Side-chain replacements in a minibinder against a bacterial DUF4286 family protein

The target is a bacterial DUF4286 family protein: MTAYFIVRAEVEPDARDAFDRWYETEHLPDAVAALGAAGASRGWSGVEDNVHVAFYEFADMAAVQRMMASDALKGMIAEFSRHWDGKVTRTRDAVELIQKI

The starting minibinder is: MFSESEKILIDILYNIVNRIIRRLWRLLYVAAEQGDKERARRIGEIIEELSRIREILRRLMEAR

Predicted starting complex, target first:
Amino acid sequence: MTAYFIVRAEVEPDARDAFDRWYETEHLPDAVAALGAAGASRGWSGVEDNVHVAFYEFADMAAVQRMMASDALKGMIAEFSRHWDGKVTRTRDAVELIQKI
Amino acid sequence: MFSESEKILIDILYNIVNRIIRRLWRLLYVAAEQGDKERARRIGEIIEELSRIREILRRLMEAR
């Protein structure tokens, strides 16, 4: 069953434009390559100001779990922190897609 | 202040470095999947060096 690794970020308002450009041009493509994702998408919340959500697609939950334990994810987290420490707060989730209609 | 042709060249270089970094991340992923920690570590070092260059190029584009 397809599974998603989901990263939710609360971004300080004065960092939002730079964060958006960075995510588009550098981070999302790098992360797909680094994490072995089949694809990714991202967007801004329509209900919470300055909340960004990225979705990384994997073949199954086992693939997500291997990725979450990987040195590649650790490297991506460190790179993120170098850019955004003090300006962005993150949470992460892993969701198995069990129904699509 | 950069000329129009210099701005175009900086943008081209920035995109080239982006593509190199993405390929290096993919190689790191492959090394990690194979359990080759030393190769993954060395690729990570190259990514760090190129990431510094990418940041400089990005700043040059933004400082216009």
């Amino acid at each position: 069953m397809t599974a998603y690794f989901i990263v939710r970020a609360e971004v300080e308002p004065d960092a939002r434009d730079a964060f958006d450009r960075w995510y588009e041009t550098e981070h999302l493509p790098d992360a797909v390559a680094a994490l072995g994702a089949a694809g990714a998408s991202r967007g801004w919340s329509g209900v919470e100001d300055n909340v960004h959500v990225a979705f990384y697609e994997f073949a199954d939950m086992a693939a997500v779990q291997r990725m979450m334990a990987s040195d590649a994810l650790k490297g991506m987290i460190a790179e993120f922190s170098r850019h955004w420490d003090g300006k962005v707060t993150r949470t992460r989730d892993a969701v198995e897609l069990i129904q699509k209609i | 202040m950069f000329s129009e042709s210099e701005k175009i060249l900086i943008d081209i270089l920035y995109n080239i470095v982006n593509r190199i970094i993405r390929r290096l991340w993919r190689l790191l992923y492959v090394a990690a999947e194979q359990g080759d920690k030393e190769r993954a570590r060395r690729i990570g070092e190259i990514i760090e060096e190129l990431s510094r260059i990418r940041e400089i190029l990005r700043r040059l584009m933004e400082a216009r």

All structures and binding effects here are computed, not measured.

In the Arg22Met, Arg26Tyr, Glu33Arg and Glu62Gln candidate, predicted recognition of the target is far poorer than for the starting design. No reliable complex emerges. The binder's Arg22 had hydrogen-bonded to the backbone of target Thr25 and leaned on Pro29, while its Arg26 lay against target Ala33. Methionine cannot make that bond, which may contribute.

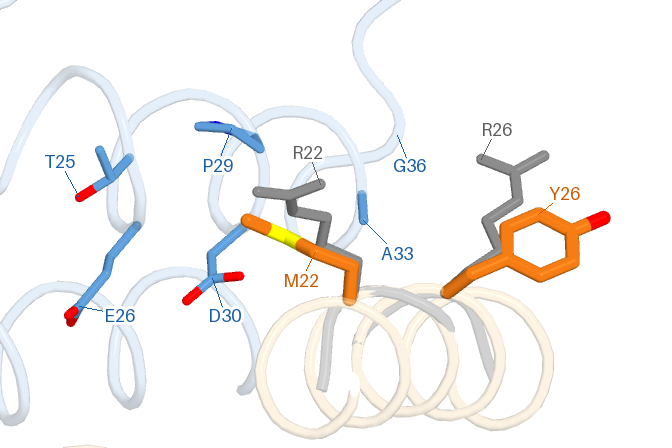
Arg22Met and Arg26Tyr overlaid on the earlier pose near target Thr25, Pro29 and Ala33, with old side chains gray, new ones orange and target residues blue. Dashes in these pictures mark polar contacts in a single prediction; the description keeps to bonds found in a majority of the models.

Once Tyr14Gln and Tyr29Phe are made, the binder is expected to grip far more loosely than the current lead, with no dependable pose. Binder Tyr14 had rested against target Glu26 and hydrogen-bonded to it and Thr25. Phenylalanine keeps the ring that met target Ala34, Leu35 and Gly36, so losing Tyr14 looks the likelier cause.

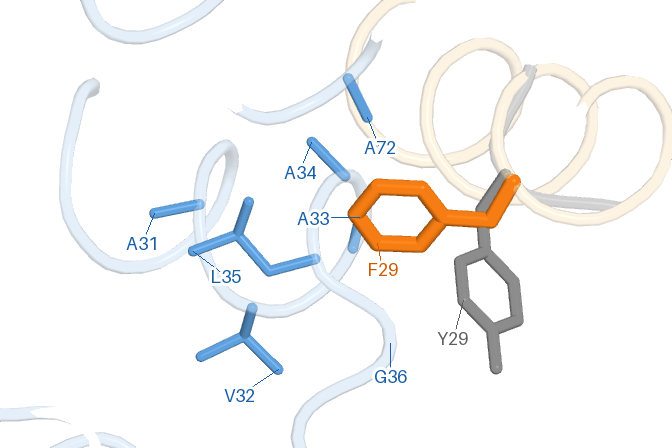
Tyr29Phe overlaid on the earlier pose beside target Ala34, Leu35 and Gly36.

In simulations, the Tyr14Lys and Tyr29Leu candidate binds far less favorably than the current lead. Its placement is uncertain. Lysine could in principle pair with target Glu26, but charge may be no substitute for tyrosine's ring and hydroxyl.

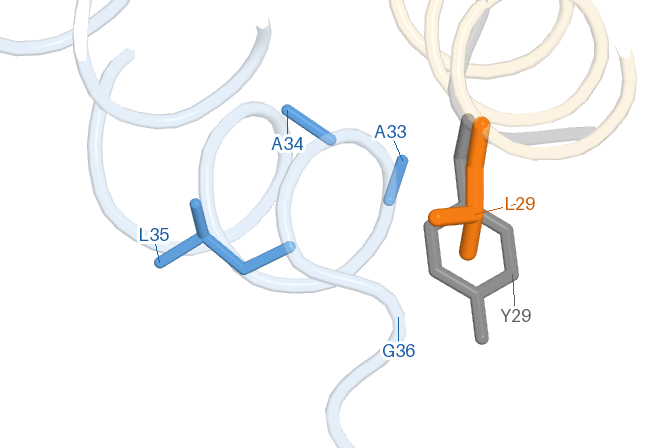
Tyr29Leu overlaid on the earlier pose near target Ala34, Leu35 and Gly36.

With Asn18Ser, Trp25Tyr, Tyr29Ala and Ile46Arg, predicted recognition is about unchanged, and the current lead stays. Binder Tyr25 keeps tryptophan's contacts with target Asp30, Ala33, Ala34 and Met76, though not Gly75. Binder positions 18 and 29 lose touch, and 46 remains out of contact. Meanwhile, binder Arg22 gains a salt bridge to target Asp30, so gains and losses may cancel.

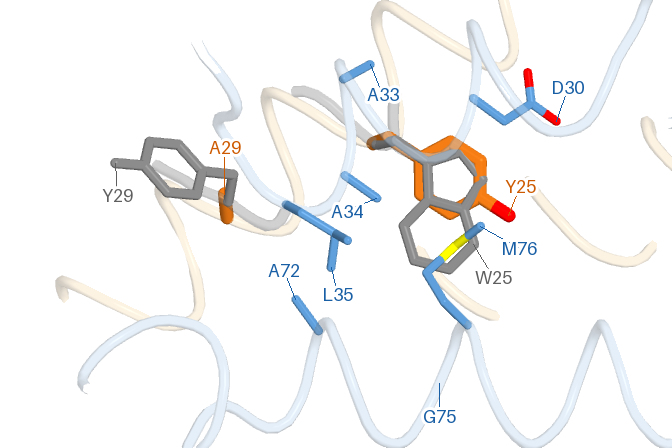
Trp25Tyr and Tyr29Ala near target Asp30, Ala33, Ala34 and Met76.

Once Trp25Tyr and Ala32Glu are made, the binder is predicted to grip more tightly, and this becomes the current lead. On the first helix, Tyr25 again covers target Asp30, Ala33, Ala34 and Met76, while Glu32 just reaches target Asp71 and Ala72. Binder Tyr29 slips off target Ala34. Tyrosine may suit this partly polar patch, but neither replacement is tested alone.

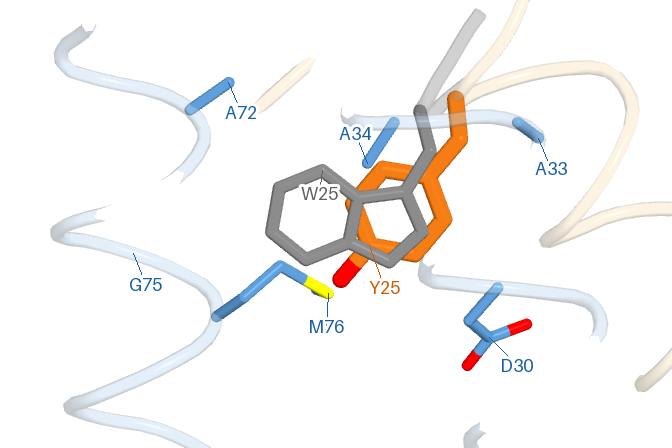
Trp25Tyr among target Asp30, Ala33, Ala34 and Met76.

In simulations, the Ile21Val, Arg22Leu, Glu32Lys and Arg58Leu candidate binds far less favorably than the current lead. The pose shifts, with binder Leu22 now against target Glu79 and the other replaced residues out of contact. Binder Arg58 had formed a salt bridge with target Glu26 and a hydrogen bond with His83. Leucines cannot supply the polar links of either arginine, which plausibly held the original orientation.

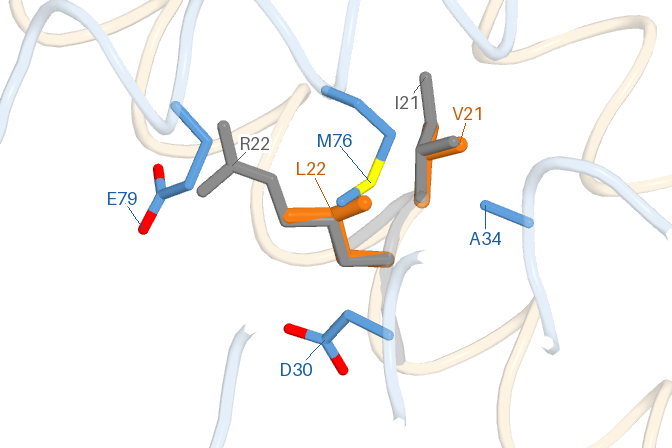
Arg22Leu and Ile21Val near target Asp30, Met76 and Glu79, with the old binder overlaid on the new pose.

For Asn18Arg, Ile21His, Tyr25Trp and Arg54Lys, computed recognition is poorer. Binder Arg18 meets target Glu26, His21 grazes Glu79, and the restored tryptophan regains Gly75 but loses Ala33. Binder Lys54 bridges target Glu26 and Glu79, where arginine bridged Glu26 and Asp30. The binder also loses its Tyr14 bond to target Thr25 and its Arg58 bridge to Glu26, so disruption here may outweigh the new contacts.

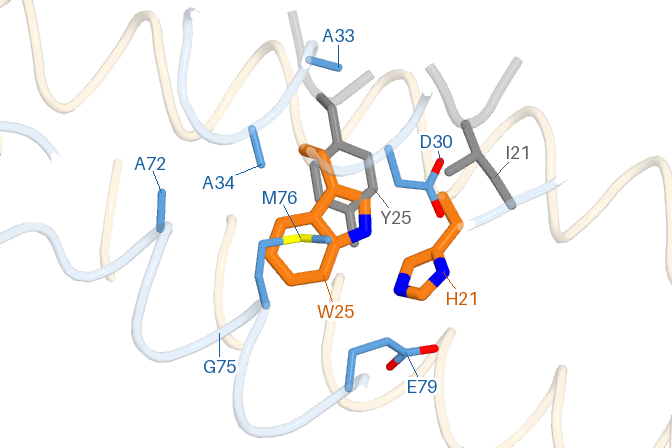
Tyr25Trp and Ile21His near target Asp30, Ala34, Gly75, Met76 and Glu79.

Once Ser5Glu, Asn15Ala, Asn18Ser and Arg59Lys are made, the modelled grip is looser than the current lead's. Of these binder residues, only Asn18 had touched the target, lightly, at Thr25 and Glu26, and serine does not. That small loss hardly explains the result.

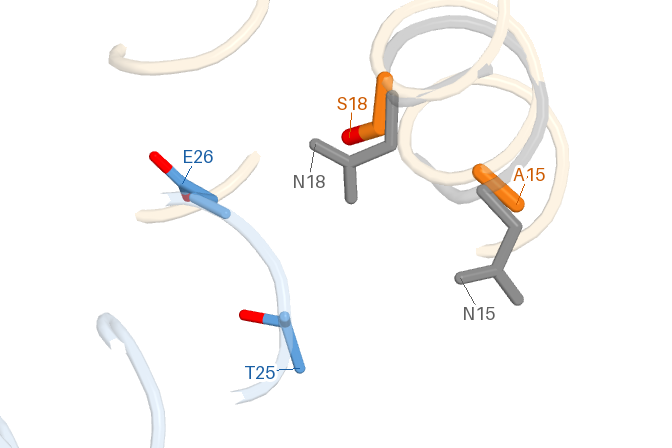
Asn18Ser and Asn15Ala near target Thr25 and Glu26.

In simulations, the Tyr14Arg, Arg22Asn, Tyr29Ile and Glu32Lys candidate binds far less favorably. No trustworthy arrangement is found. Both binder residues that hydrogen-bonded to target Thr25 are replaced, and asparagine is probably too short to stand in for Arg22.

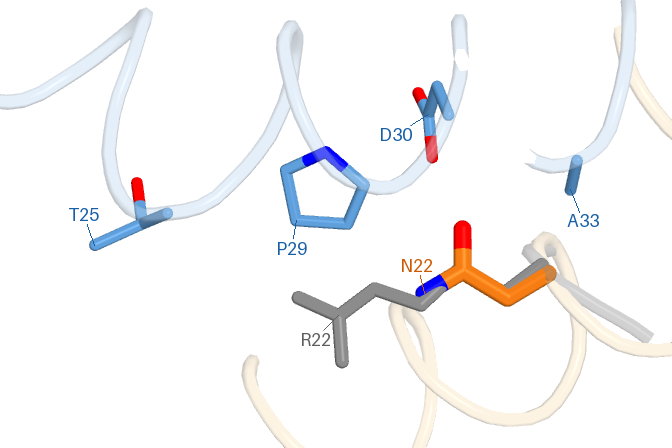
Arg22Asn overlaid on the earlier pose near target Thr25, Pro29 and Asp30.

In the Tyr29Met and Arg58Val candidate, predicted recognition is far poorer. Binder Met29 preserves the contacts with target Leu35 and Gly36, but Val58, on the second helix, only brushes target Glu26 and has no bond to His83. Losing arginine's reach and charge is the likelier cause, and a new bridge from binder Arg22 to target Asp30 does not compensate.

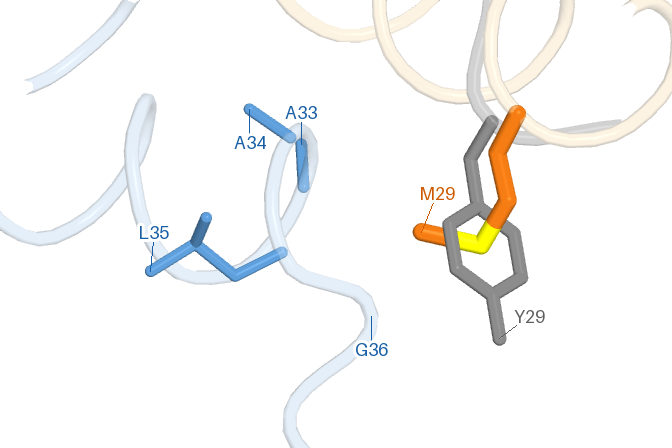
Tyr29Met beside target Leu35 and Gly36.

Once Arg22Phe, Arg26Ile, Glu32Gln and Arg54Pro are made, the expected grip is far looser than the current lead's. The model cannot place the binder reliably. Its Arg54 had bridged target Glu26 and Asp30; proline removes that charge and probably distorts the second helix. The first helix loses its contacting arginines too, so blame cannot be assigned.

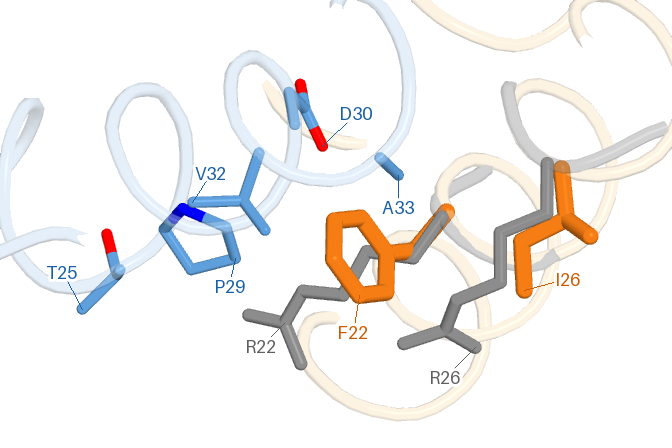
Arg22Phe and Arg26Ile overlaid on the earlier pose near target Thr25, Pro29 and Ala33.

In simulations, the Asn18Ser and Tyr29Ala candidate binds far less favorably. The binder lets go of target Leu35 and Gly36, and its Glu32 sits near the like-charged target Asp71, although its Arg22 gains a bridge to target Asp30. Both replacements appeared in an earlier candidate that held level, so their effect seems to depend on the surrounding sequence.

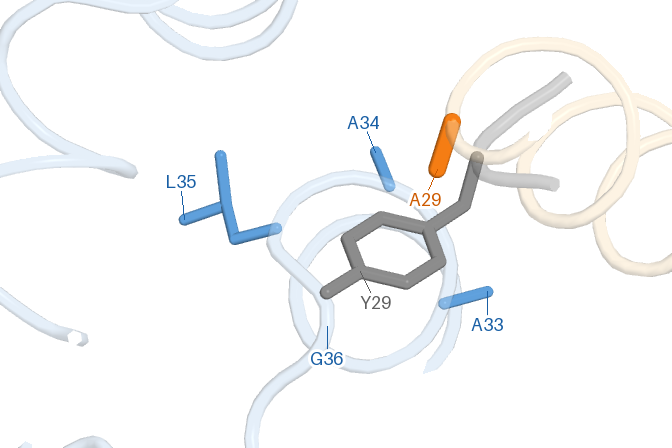
Tyr29Ala near target Ala34, Leu35 and Gly36.

With Tyr14Trp, Tyr25Glu, Tyr29Asn and Glu62Asn, predicted recognition is far poorer. No convincing complex forms. Glutamate at binder position 25 would put a negative charge beside target Asp30 and remove the ring covering Ala33, Ala34 and Met76. Tryptophan at binder position 14 also lacks tyrosine's hydroxyl, and either change could matter.

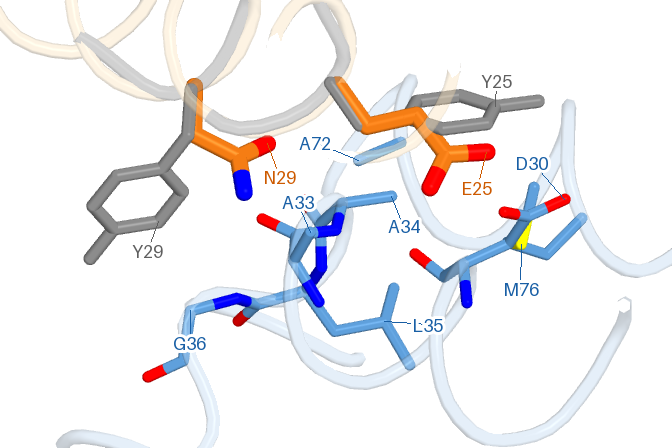
Tyr25Glu and Tyr29Asn overlaid on the earlier pose near target Asp30, Ala34, Leu35 and Met76.

Once Ser51Asn and Glu55Asp are made, the binder is predicted to grip more tightly, giving a new current lead. Neither second-helix position had a steady contact before. Now binder Asn51 brushes target Glu79 and Arg82, and Asp55 forms a salt bridge with Arg82. That bridge may outweigh the aspartate's closeness to target Glu79, though the replacements are not separated.

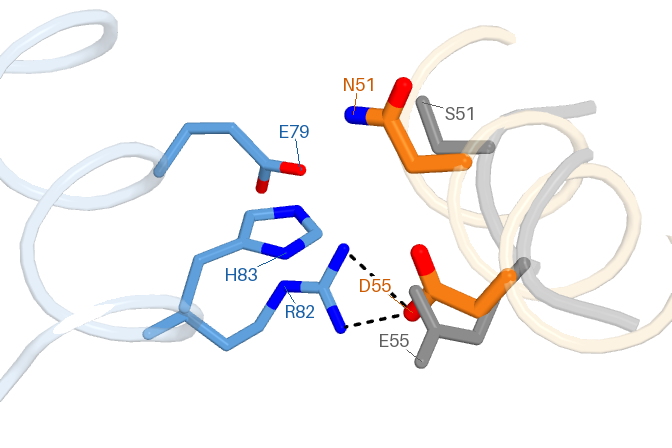
Glu55Asp and Ser51Asn facing target Glu79, Arg82 and His83.

In simulations, the Ile21Ala, Arg52Asp, Arg54Pro and Arg58His candidate binds far less favorably than the current lead. Its pose is unresolved. Aspartate at binder position 52 might relieve repulsion from target Arg82, but both arginines that bridged target Glu26 are gone, and proline again threatens the helix.

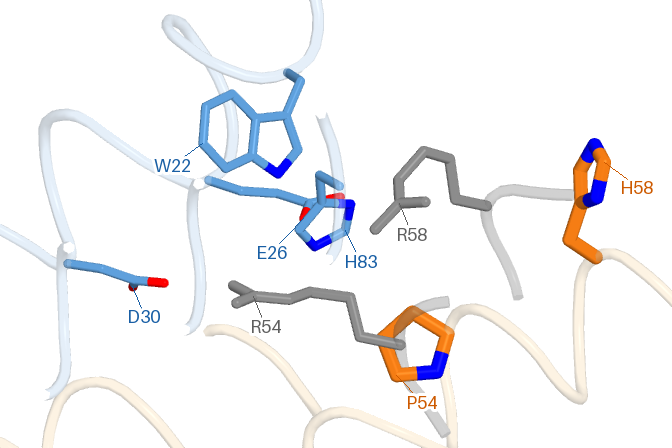
Arg54Pro and Arg58His overlaid on the earlier pose near target Glu26, Asp30 and His83.

For Leu28Phe and Val30Ala, computed recognition is far poorer. Binder Phe28 reaches target Ala72, which leucine no longer touched in the current lead, and position 30 makes no contact either way. Binder Glu32 comes close to the like-charged target Asp71, but hydrogen bonds are gained elsewhere, so the contacts do not account for so large a drop.

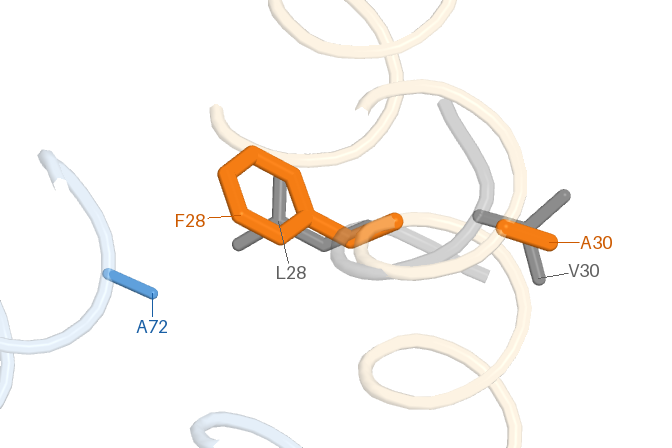
Leu28Phe and Val30Ala with target Ala72.

Once Lys7Phe, Leu28Phe, Tyr29Ala and Met61Gln are made, the modelled grip is tighter, and this becomes the current lead. Binder Phe28 lies against target Asp71 and Ala72, while Ala29 trades Leu35 and Gly36 for a light touch on Ala33 and Ala34. Binder Arg22 engages both the target's Thr25 backbone and Asp30, and binder Glu32 meets target Ser70. Binder positions 7 and 61 make no steady contact. Phe28 and Ala29 each appeared in poorer candidates, so perhaps the small residue lets its bulky neighbor settle, but nothing isolates that pairing.

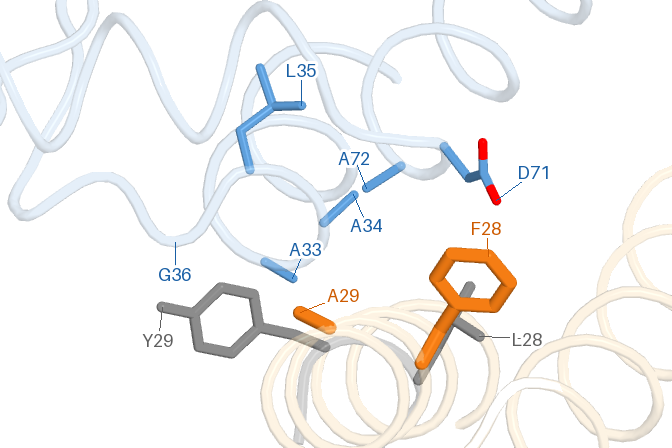
Tyr29Ala and Leu28Phe near target Ala33, Ala34, Asp71 and Ala72.

In simulations, the Tyr14Arg, Arg22Phe, Phe28Leu and Glu55Asp-reversing Asp55Glu candidate binds far less favorably than the current lead. No credible pose remains. The replacements remove the tyrosine bonded to target Glu26, the arginine linking target Thr25 and Asp30, and the ring on target Asp71 and Ala72. They also lengthen the partner of target Arg82, and any of these could contribute.

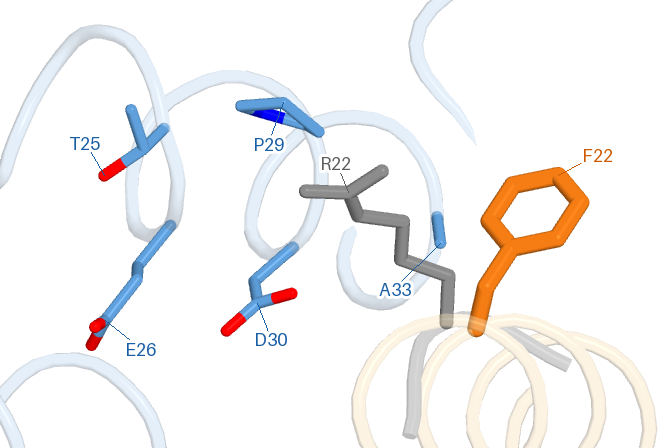
Arg22Phe overlaid on the earlier pose near target Thr25, Pro29 and Asp30.

The best design overall carries Lys7Phe, Trp25Tyr, Leu28Phe, Tyr29Ala, Ala32Glu, Ser51Asn, Glu55Asp and Met61Gln. It is predicted to bind far better than the starting design, with a confidently modelled interface: MFSESEFILIDILYNIVNRIIRRLYRLFAVAEEQGDKERARRIGEIIEELNRIRDILRRLQEAR

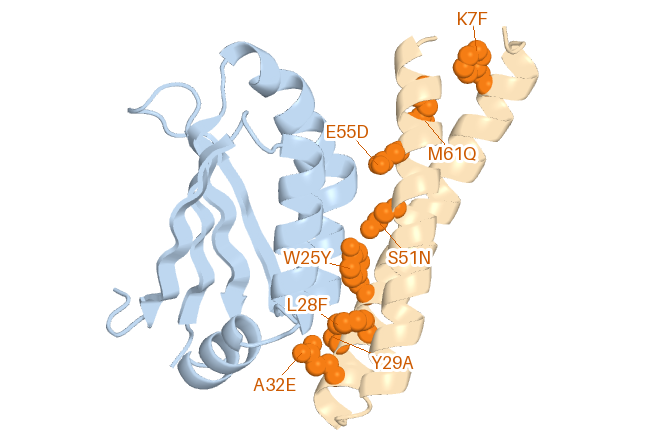
The final complex, with the target pale blue, the binder pale orange and side chains that differ from the start as orange spheres.

The predictions favor a binder that surrounds the target's acidic Glu26 and Asp30 with arginines at positions 22, 54 and 58, plus a tyrosine at 14 hydrogen-bonded to Glu26. Every candidate replacing one of these fares worse, though always alongside other changes. They also favor an aromatic residue, preferably tyrosine, at binder position 25 over target Ala33, Ala34 and Met76, with binder Arg26 beside Ala33.

At the edges, the favored combination has binder Phe28 against target Asp71 and Ala72, next to a small Ala29, and binder Glu32 hydrogen-bonded to the backbone of those target residues despite the nearby negative charge. On the second helix, it has Asn51 against target Glu79 and Asp55 paired with target Arg82. The predictions argue against swapping the key arginines for hydrophobic residues, putting proline in the second helix or an acid at position 25, and assuming that Phe28 or Ala29 will help without the other.